A minibinder for an actinomycete copper binding protein

A surface built from strands and loops posed a mixed chemical problem. Its polar groups could be buried cheaply only if given new partners, while greasy and charged side chains lay close together. The target was a copper binding protein of the plastocyanin/azurin family from Actinomycetes, possibly a single domain of it, and the design was a 94-residue minibinder. All structures and binding effects described here, however plausible, were computed and not measured.

Target sequence: MTETEYRIALPQTTLAPGAYTFTARNEGNAPHDLLIKGPGVDSARTEILPGGQEGRVTVTLQPGEYELWCSVGNHRANGMETTITVG

Starting binder: SYFHAVGLNPDGALALFFFARGVNIGFLAPPGASREERDRRIRNFIDELKKVFPEKKHKALLKELEAAMKEAAENPSEAAVEKIMKAMSKLISA

The predicted pose of the binder on its target:
Amino acid sequence: MTETEYRIALPQTTLAPGAYTFTARNEGNAPHDLLIKGPGVDSARTEILPGGQEGRVTVTLQPGEYELWCSVGNHRANGMETTITVG
Amino acid sequence: SYFHAVGLNPDGALALFFFARGVNIGFLAPPGASREERDRRIRNFIDELKKVFPEKKHKALLKELEAAMKEAAENPSEAAVEKIMKAMSKLISA
């Protein structure tokens, strides 16, 4: 696959406010984690997950926009990120 | 390298994200969305996955994932999330 940045137009990405448990699973060989930041959430994250492992992070989401990304190496810069809207 | 996450809110909101190198694919089922709207969003997510996992080779696994997503959107639960996680793992490892 050519290294193309898929700009996936997430169809309307609005969540209701409230408590969410995010279960993340690493299916690859490189380590990954999941970080979440936005209103009222500053440092929520899973541990770094080796391949085949999963982790959870629980956050309370407020109205606003949240960023989700992987912090390992330069994975975020290579496109491992997304934004969600809570409304 | 492949990474995915599923979020569940007790009020029935479901989120699914798929992160691969150079590919971000997401699905959100907002509370109060009609079944038709949820099905449309699920279909769009599956259609985007077909760009990474061609249907000719992955038809059954894509259908299994679609069914798991529809079930979870109707009856959110940790068990429903686990079905999605397993279906994604089968697809990725196929």

The first mutant changed arginine 21 to leucine in a binder loop. Set against the starting design, it was predicted to bind less well. Neither version settled into a reliable position on the target, so contacts could not explain the result.

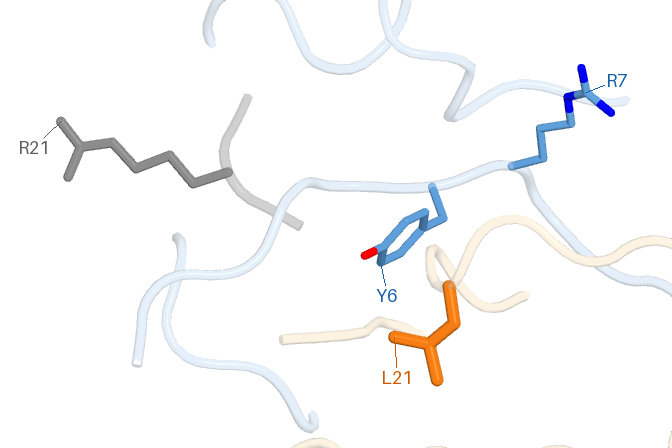
Arginine 21 to leucine near target Tyr6 and Arg7, with the old binder laid onto the new pose, the old side chain gray, the new one orange and target residues blue. Dashes in these pictures mark polar contacts in a single prediction; only those that persist from model to model count as bonds in the text.

Alanine 13 to glycine, in the binder's second strand, gave what was likely a far better binder than the start, and it became the best design so far. The binder now had a defined position, in which Gly13 only grazed the target's Tyr20. Removing the methyl group may have made room for a close approach, or freed the backbone to bend.

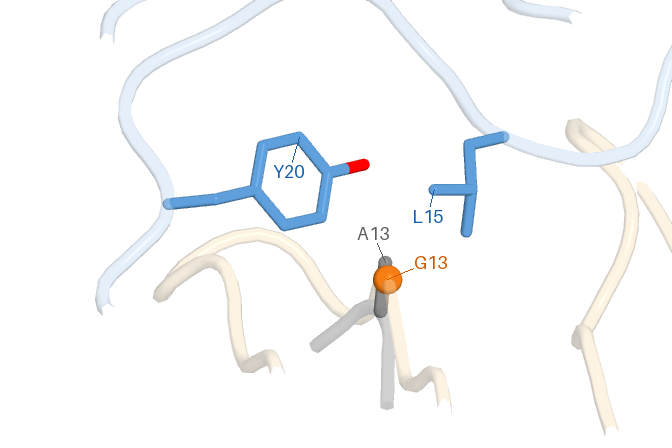
Alanine 13 to glycine, with target Leu15 and Tyr20.

Between the best design so far and a mutant changing leucine 8 to isoleucine, the prediction favored neither. Both residues, in the binder's first strand, made a backbone-to-backbone hydrogen bond with the target's Thr21. Binder Gly12 gained hydrogen bonds to target Ala16 and Tyr20, without evident benefit.

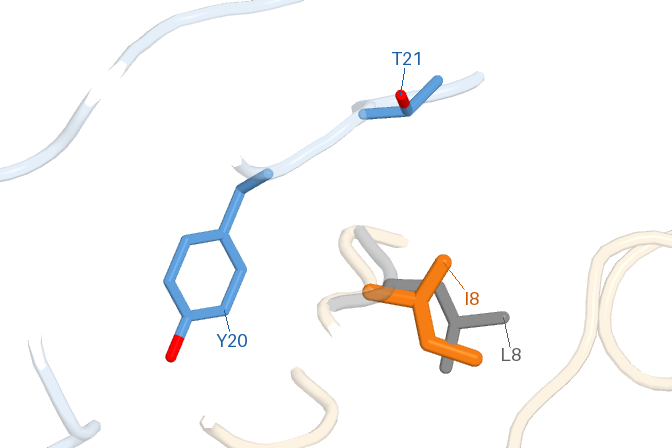
Leucine 8 to isoleucine, with target Tyr20 and Thr21.

Glycine 13 to leucine yielded a binder predicted to grip far less firmly. Leu13 found no lasting partner, and the binder shifted. Its Leu14 and Phe18 picked up contacts, but its Phe17 left the target's Leu68, Thr82 and Ile84. Together with the alanine result, this suggested that position 13 accommodated a side chain poorly.

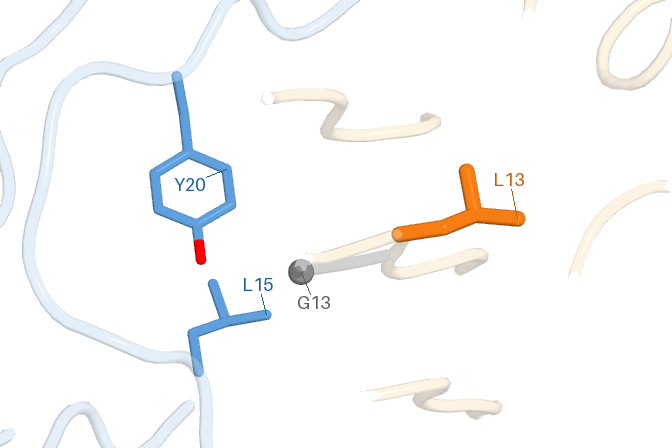
Glycine 13 to leucine, with target Leu15 and Tyr20.

Changing asparagine 24 to glutamate, in the binder's third strand, seemed in the model to weaken binding. The asparagine had hydrogen bonded to the backbone of target Gly79 and Glu81, whereas glutamate merely brushed Glu81 and a few other residues. A carboxylate cannot donate hydrogen bonds as an amide does, and its charge may have been unwelcome near Glu81.

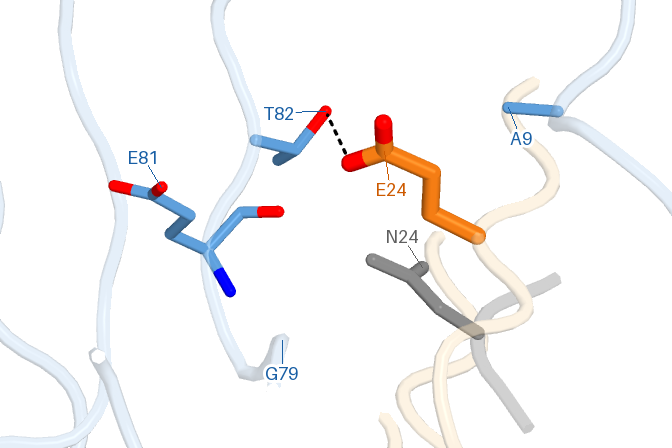
Asparagine 24 to glutamate, with target Ala9, Gly79, Glu81 and Thr82.

With leucine 8 to tryptophan, predicted binding stayed about the same. The backbone bond to target Thr21 survived and the indole also rested against that residue, but the extra contact apparently added little.

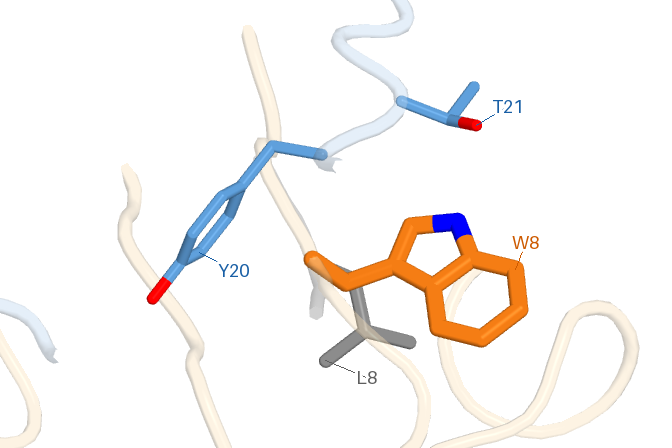
Leucine 8 to tryptophan, with target Tyr20 and Thr21.

The glycine 7 to isoleucine mutant was computed to be inferior to the best design so far. Glycine had lain lightly against target Tyr20, Thr21 and Phe22, and isoleucine pressed on both rings. Binder Gly12 gained hydrogen bonds, while binder Phe3 lost target Asp33. The added bulk may have disturbed how the first strand sat.

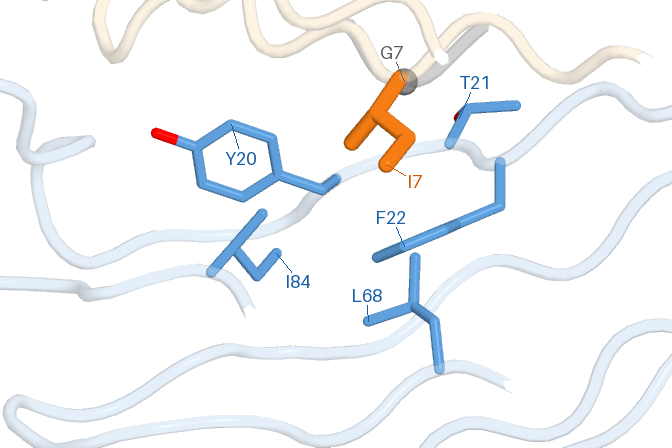
Glycine 7 to isoleucine, with target Tyr20, Thr21 and Phe22.

Serine 1 to asparagine, at the binder's amino terminus, likely made a poorer binder. The serine had hydrogen bonded to the target's His32, while asparagine only skimmed Gly28, Ala30 and His32. The longer side chain probably could not reproduce that bond's geometry.

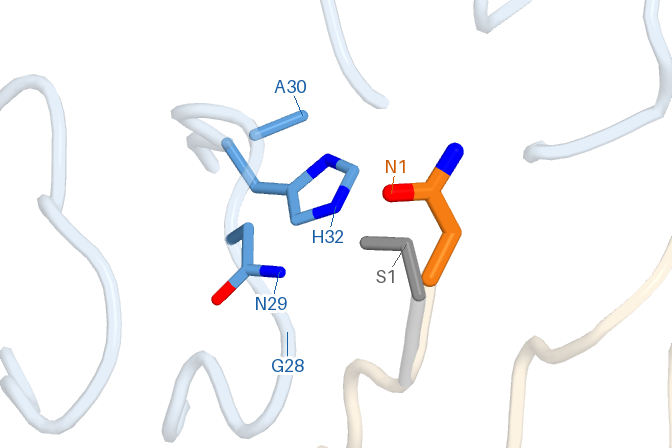
Serine 1 to asparagine, with target Gly28, Ala30 and His32.

Of the best design so far and a phenylalanine 3 to isoleucine mutant, the former was plainly the better predicted binder. The ring, on the first strand, had nestled among target Ala24, Arg25, Asn26, His32, Asp33, Leu34 and Met80. Isoleucine kept only His32 and Met80, suggesting that a shorter, branched side chain could not fill the site.

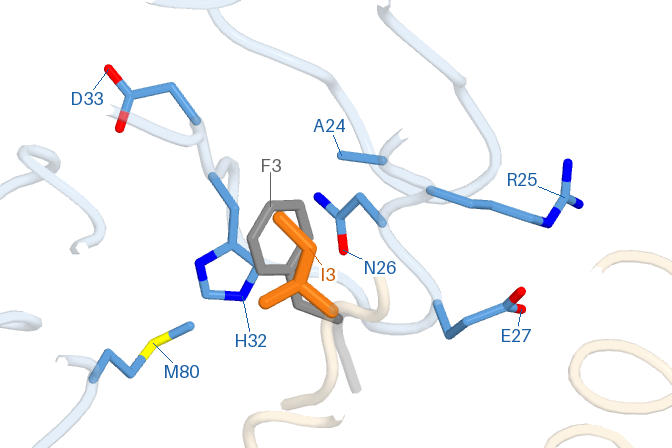
Phenylalanine 3 to isoleucine, with target Ala24, Asn26, His32, Asp33 and Met80.

Serine 1 to threonine together with alanine 15 to phenylalanine yielded a much weaker predicted grip. Thr1 touched target His32 without the hydrogen bond. On the second strand, Phe15 met target Phe22 and Ile84, where alanine had met Leu15. Binder Asn24 also lost its bond to target Glu81. The ring may have wedged the surfaces apart, but the two changes were not separated.

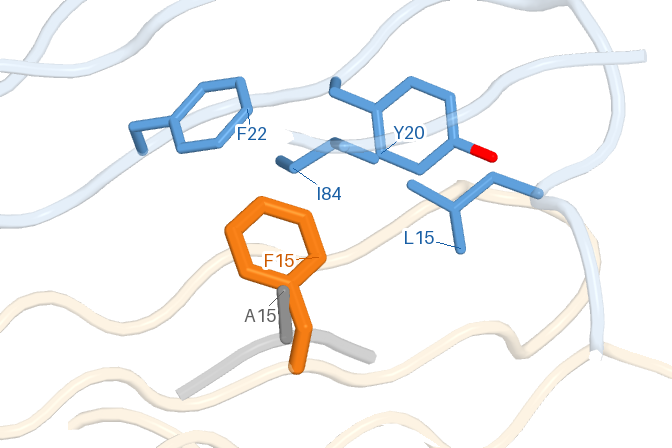
Alanine 15 to phenylalanine, with target Leu15, Phe22 and Ile84.

Histidine 4 to phenylalanine, on the first strand, appeared to strengthen predicted binding and was carried forward. Both residues paired backbones with target Arg25 and lay against Arg25 and Glu27, but phenylalanine gave up a hydrogen bond to Glu27. A nonpolar ring may have covered the hydrocarbon parts of these long side chains better, at a lower cost in shedding water.

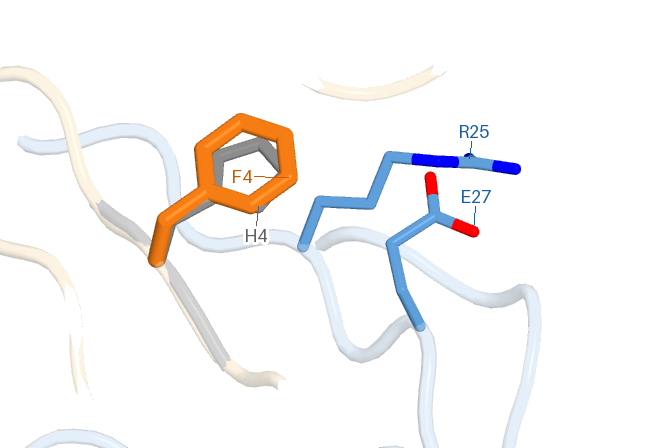
Histidine 4 to phenylalanine, with target Arg25 and Glu27.

For leucine 8 to alanine, modelled binding was essentially unchanged. The bond to target Thr21 again persisted, and binder Ala15 made contact with target Leu15. Small, branched and bulky residues had now fared alike at position 8, implying that its backbone did the work.

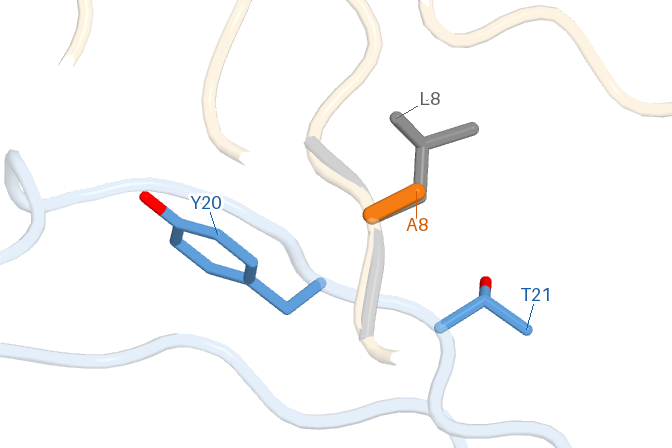
Leucine 8 to alanine, with target Tyr20 and Thr21.

A mutant combining alanine 29 to leucine with isoleucine 92 to alanine was predicted to be superior, and it became the best design so far. On the third strand, Leu29 lightly reached target Thr14 and Leu15, where alanine had no stable contact. On the third helix, Ala92 lay against target Glu27 as isoleucine had. Binder Asn9 gained a hydrogen bond to the backbone of target Pro17, and binder Leu28 reached target Ile84. The binder may have seated better overall, though neither change could be credited alone.

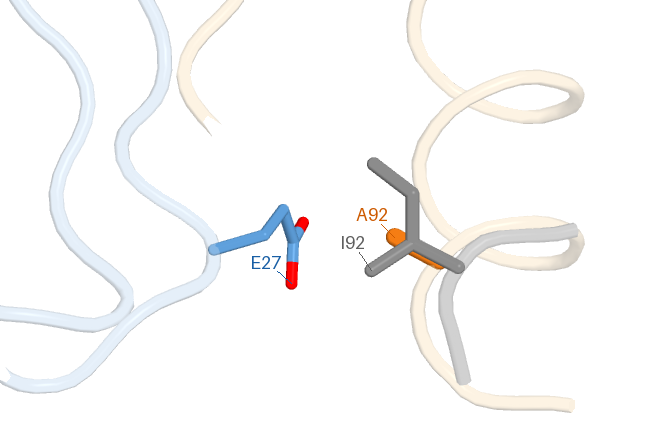
Isoleucine 92 to alanine, with target Glu27.

Phenylalanine 3 to isoleucine, tried on this new background, likely made a far poorer binder. The ring's contacts had come to include target Leu49, but isoleucine retained only Ala24, His32 and Met80. Binder Asn9 also lost target Pro17 and Ala19, so underfilling this site seemed to loosen distant parts of the interface.

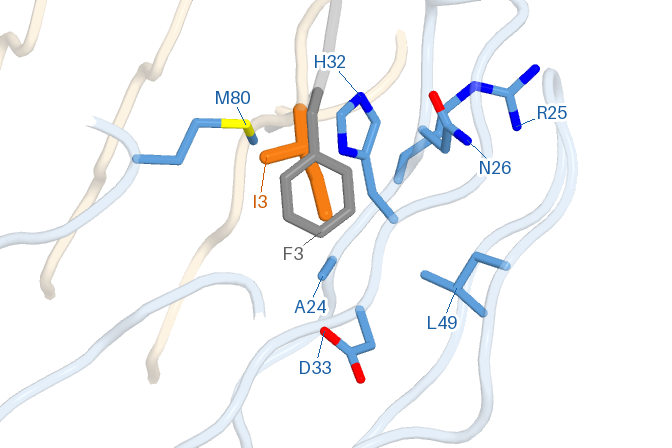
Phenylalanine 3 to isoleucine, with target Ala24, His32, Leu49 and Met80.

Against a mutant changing both leucine 8 and leucine 28 to phenylalanine, the best design so far remained the better predicted binder. Phe8 kept the bond to target Thr21, but Phe28 traded target Leu15 and Ile84 for Thr14, and binder Met85 lost target Arg25. Given the tolerance of position 8, the ring at 28 was the likelier cause, though it was not tested alone.

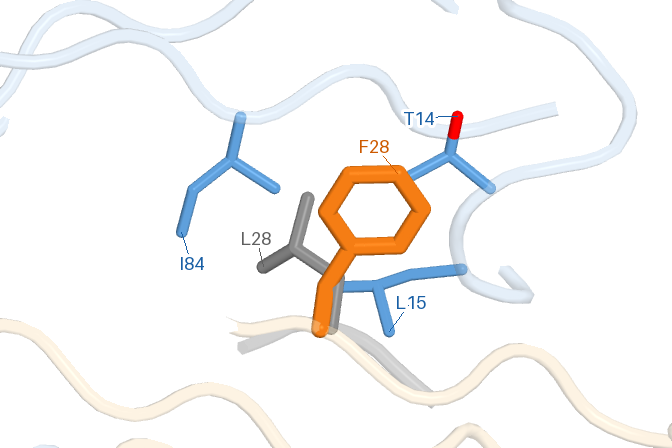
Leucine 28 to phenylalanine, with target Thr14, Leu15 and Ile84.

Leucine 29 to phenylalanine gave a far looser grip in the prediction. The ring only brushed target Thr13 and Leu15. Binder Ala15 and Pro31 both lost target Leu15, and binder Asn9 lost its bond to Pro17. The rigid ring perhaps displaced this end of the interface.

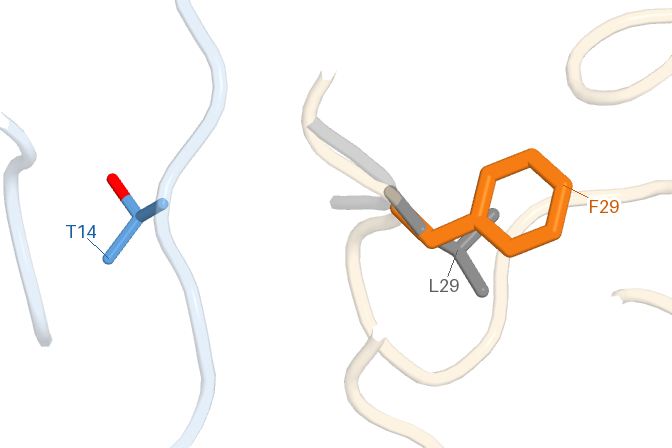
Leucine 29 to phenylalanine, with target Thr14.

Phenylalanine 3 to tyrosine with leucine 29 to alanine seemed, as modelled, to bind less strongly. Tyr3 added hydrogen bonds to the backbone of target Asp33 and Leu34 but no longer packed against Leu34 or Leu49. Ala29 still grazed target Leu15, while binder Asn9 lost its bond to Pro17 and binder Pro31 left Leu15. Either burying a hydroxyl or removing the leucine could have been responsible.

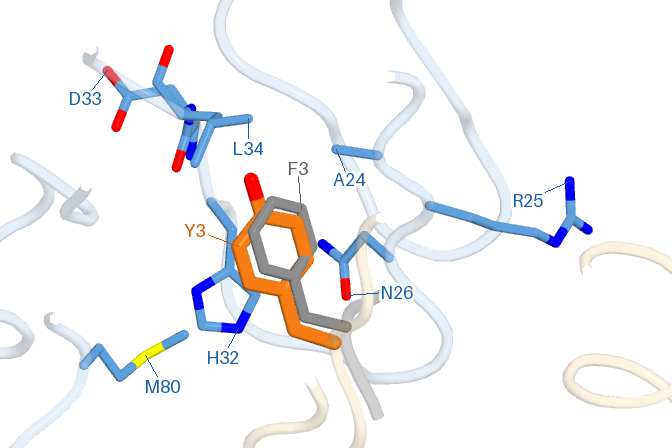
Phenylalanine 3 to tyrosine, with target His32, Asp33, Leu34 and Met80.

With alanine 5 to tyrosine, on the first strand, predicted binding deteriorated. Alanine had touched target Ala24, and tyrosine also reached Phe22, Leu34 and Leu68. However, binder Phe17 lost Leu68 and binder Phe19 lost target Glu81, so the new ring probably competed with its own neighbors for space.

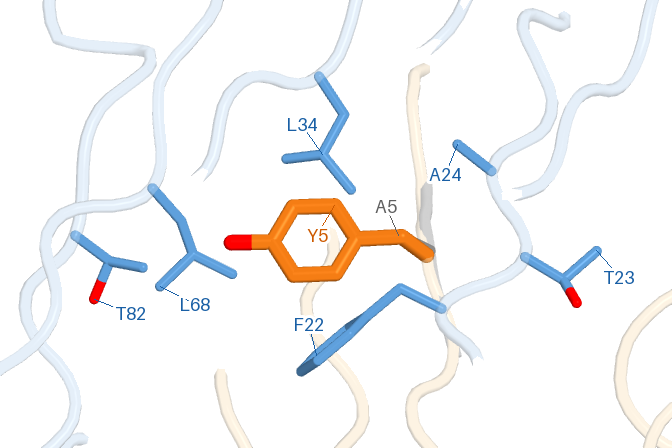
Alanine 5 to tyrosine, with target Phe22, Ala24, Leu34 and Leu68.

The mutant pairing phenylalanine 3 to leucine with serine 89 to aspartate was computed to be far inferior. Leu3 held only target His32 and Met80. On the third helix, serine had hydrogen bonded to target Arg25 and Glu27, while aspartate formed a salt bridge with Arg25 but brought its charge close to Glu27. The loss at position 3 echoed the isoleucine mutants, although repulsion may have contributed.

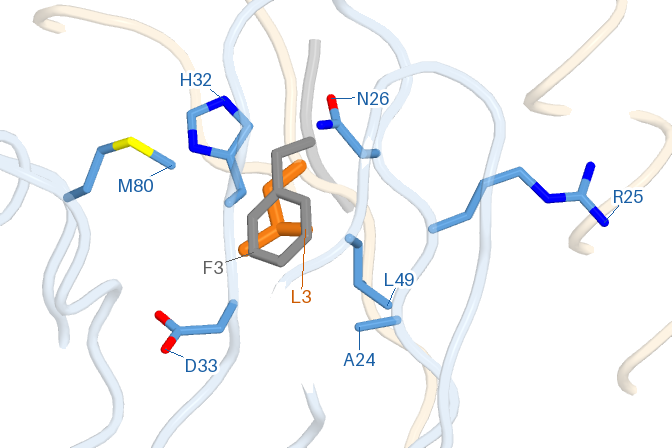
Phenylalanine 3 to leucine, with target Ala24, His32, Leu49 and Met80.

The best design overall carried alanine 13 to glycine, histidine 4 to phenylalanine, alanine 29 to leucine and isoleucine 92 to alanine. It had a confidently modelled interface and was predicted to bind far better than the start.

Final binder: SYFFAVGLNPDGGLALFFFARGVNIGFLLPPGASREERDRRIRNFIDELKKVFPEKKHKALLKELEAAMKEAAENPSEAAVEKIMKAMSKLASA

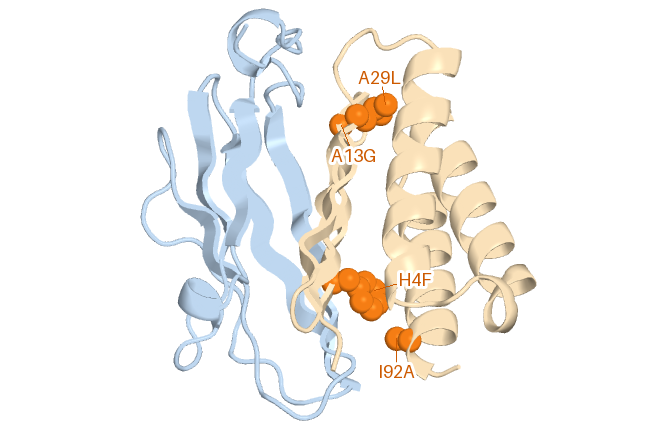
The final complex, with the target pale blue, the binder pale orange and the side chains that differ from the start as orange spheres.

The predictions favored a binder whose first strand paired backbones with target Thr21, Thr23 and Arg25, with phenylalanine at binder position 3 filling the site around target His32, Leu34 and Met80, and another at 4 covering target Arg25 and Glu27. Binder Phe17 and Phe19 covered target Leu68, Met80, Thr82 and Ile84, while binder Leu28 and Pro31 met target Leu15. Neutral hydrogen bonders suited binder positions 1, 24 and, less certainly, 89. Position 13 did best as glycine, and 5 and 7 did best small, while 8 was permissive. The predictions disfavored aliphatic replacements for binder Phe3, an acid beside target Glu81, and rings at binder positions 5 and 29, and probably at 15 and 28, where new contacts came at the expense of existing ones.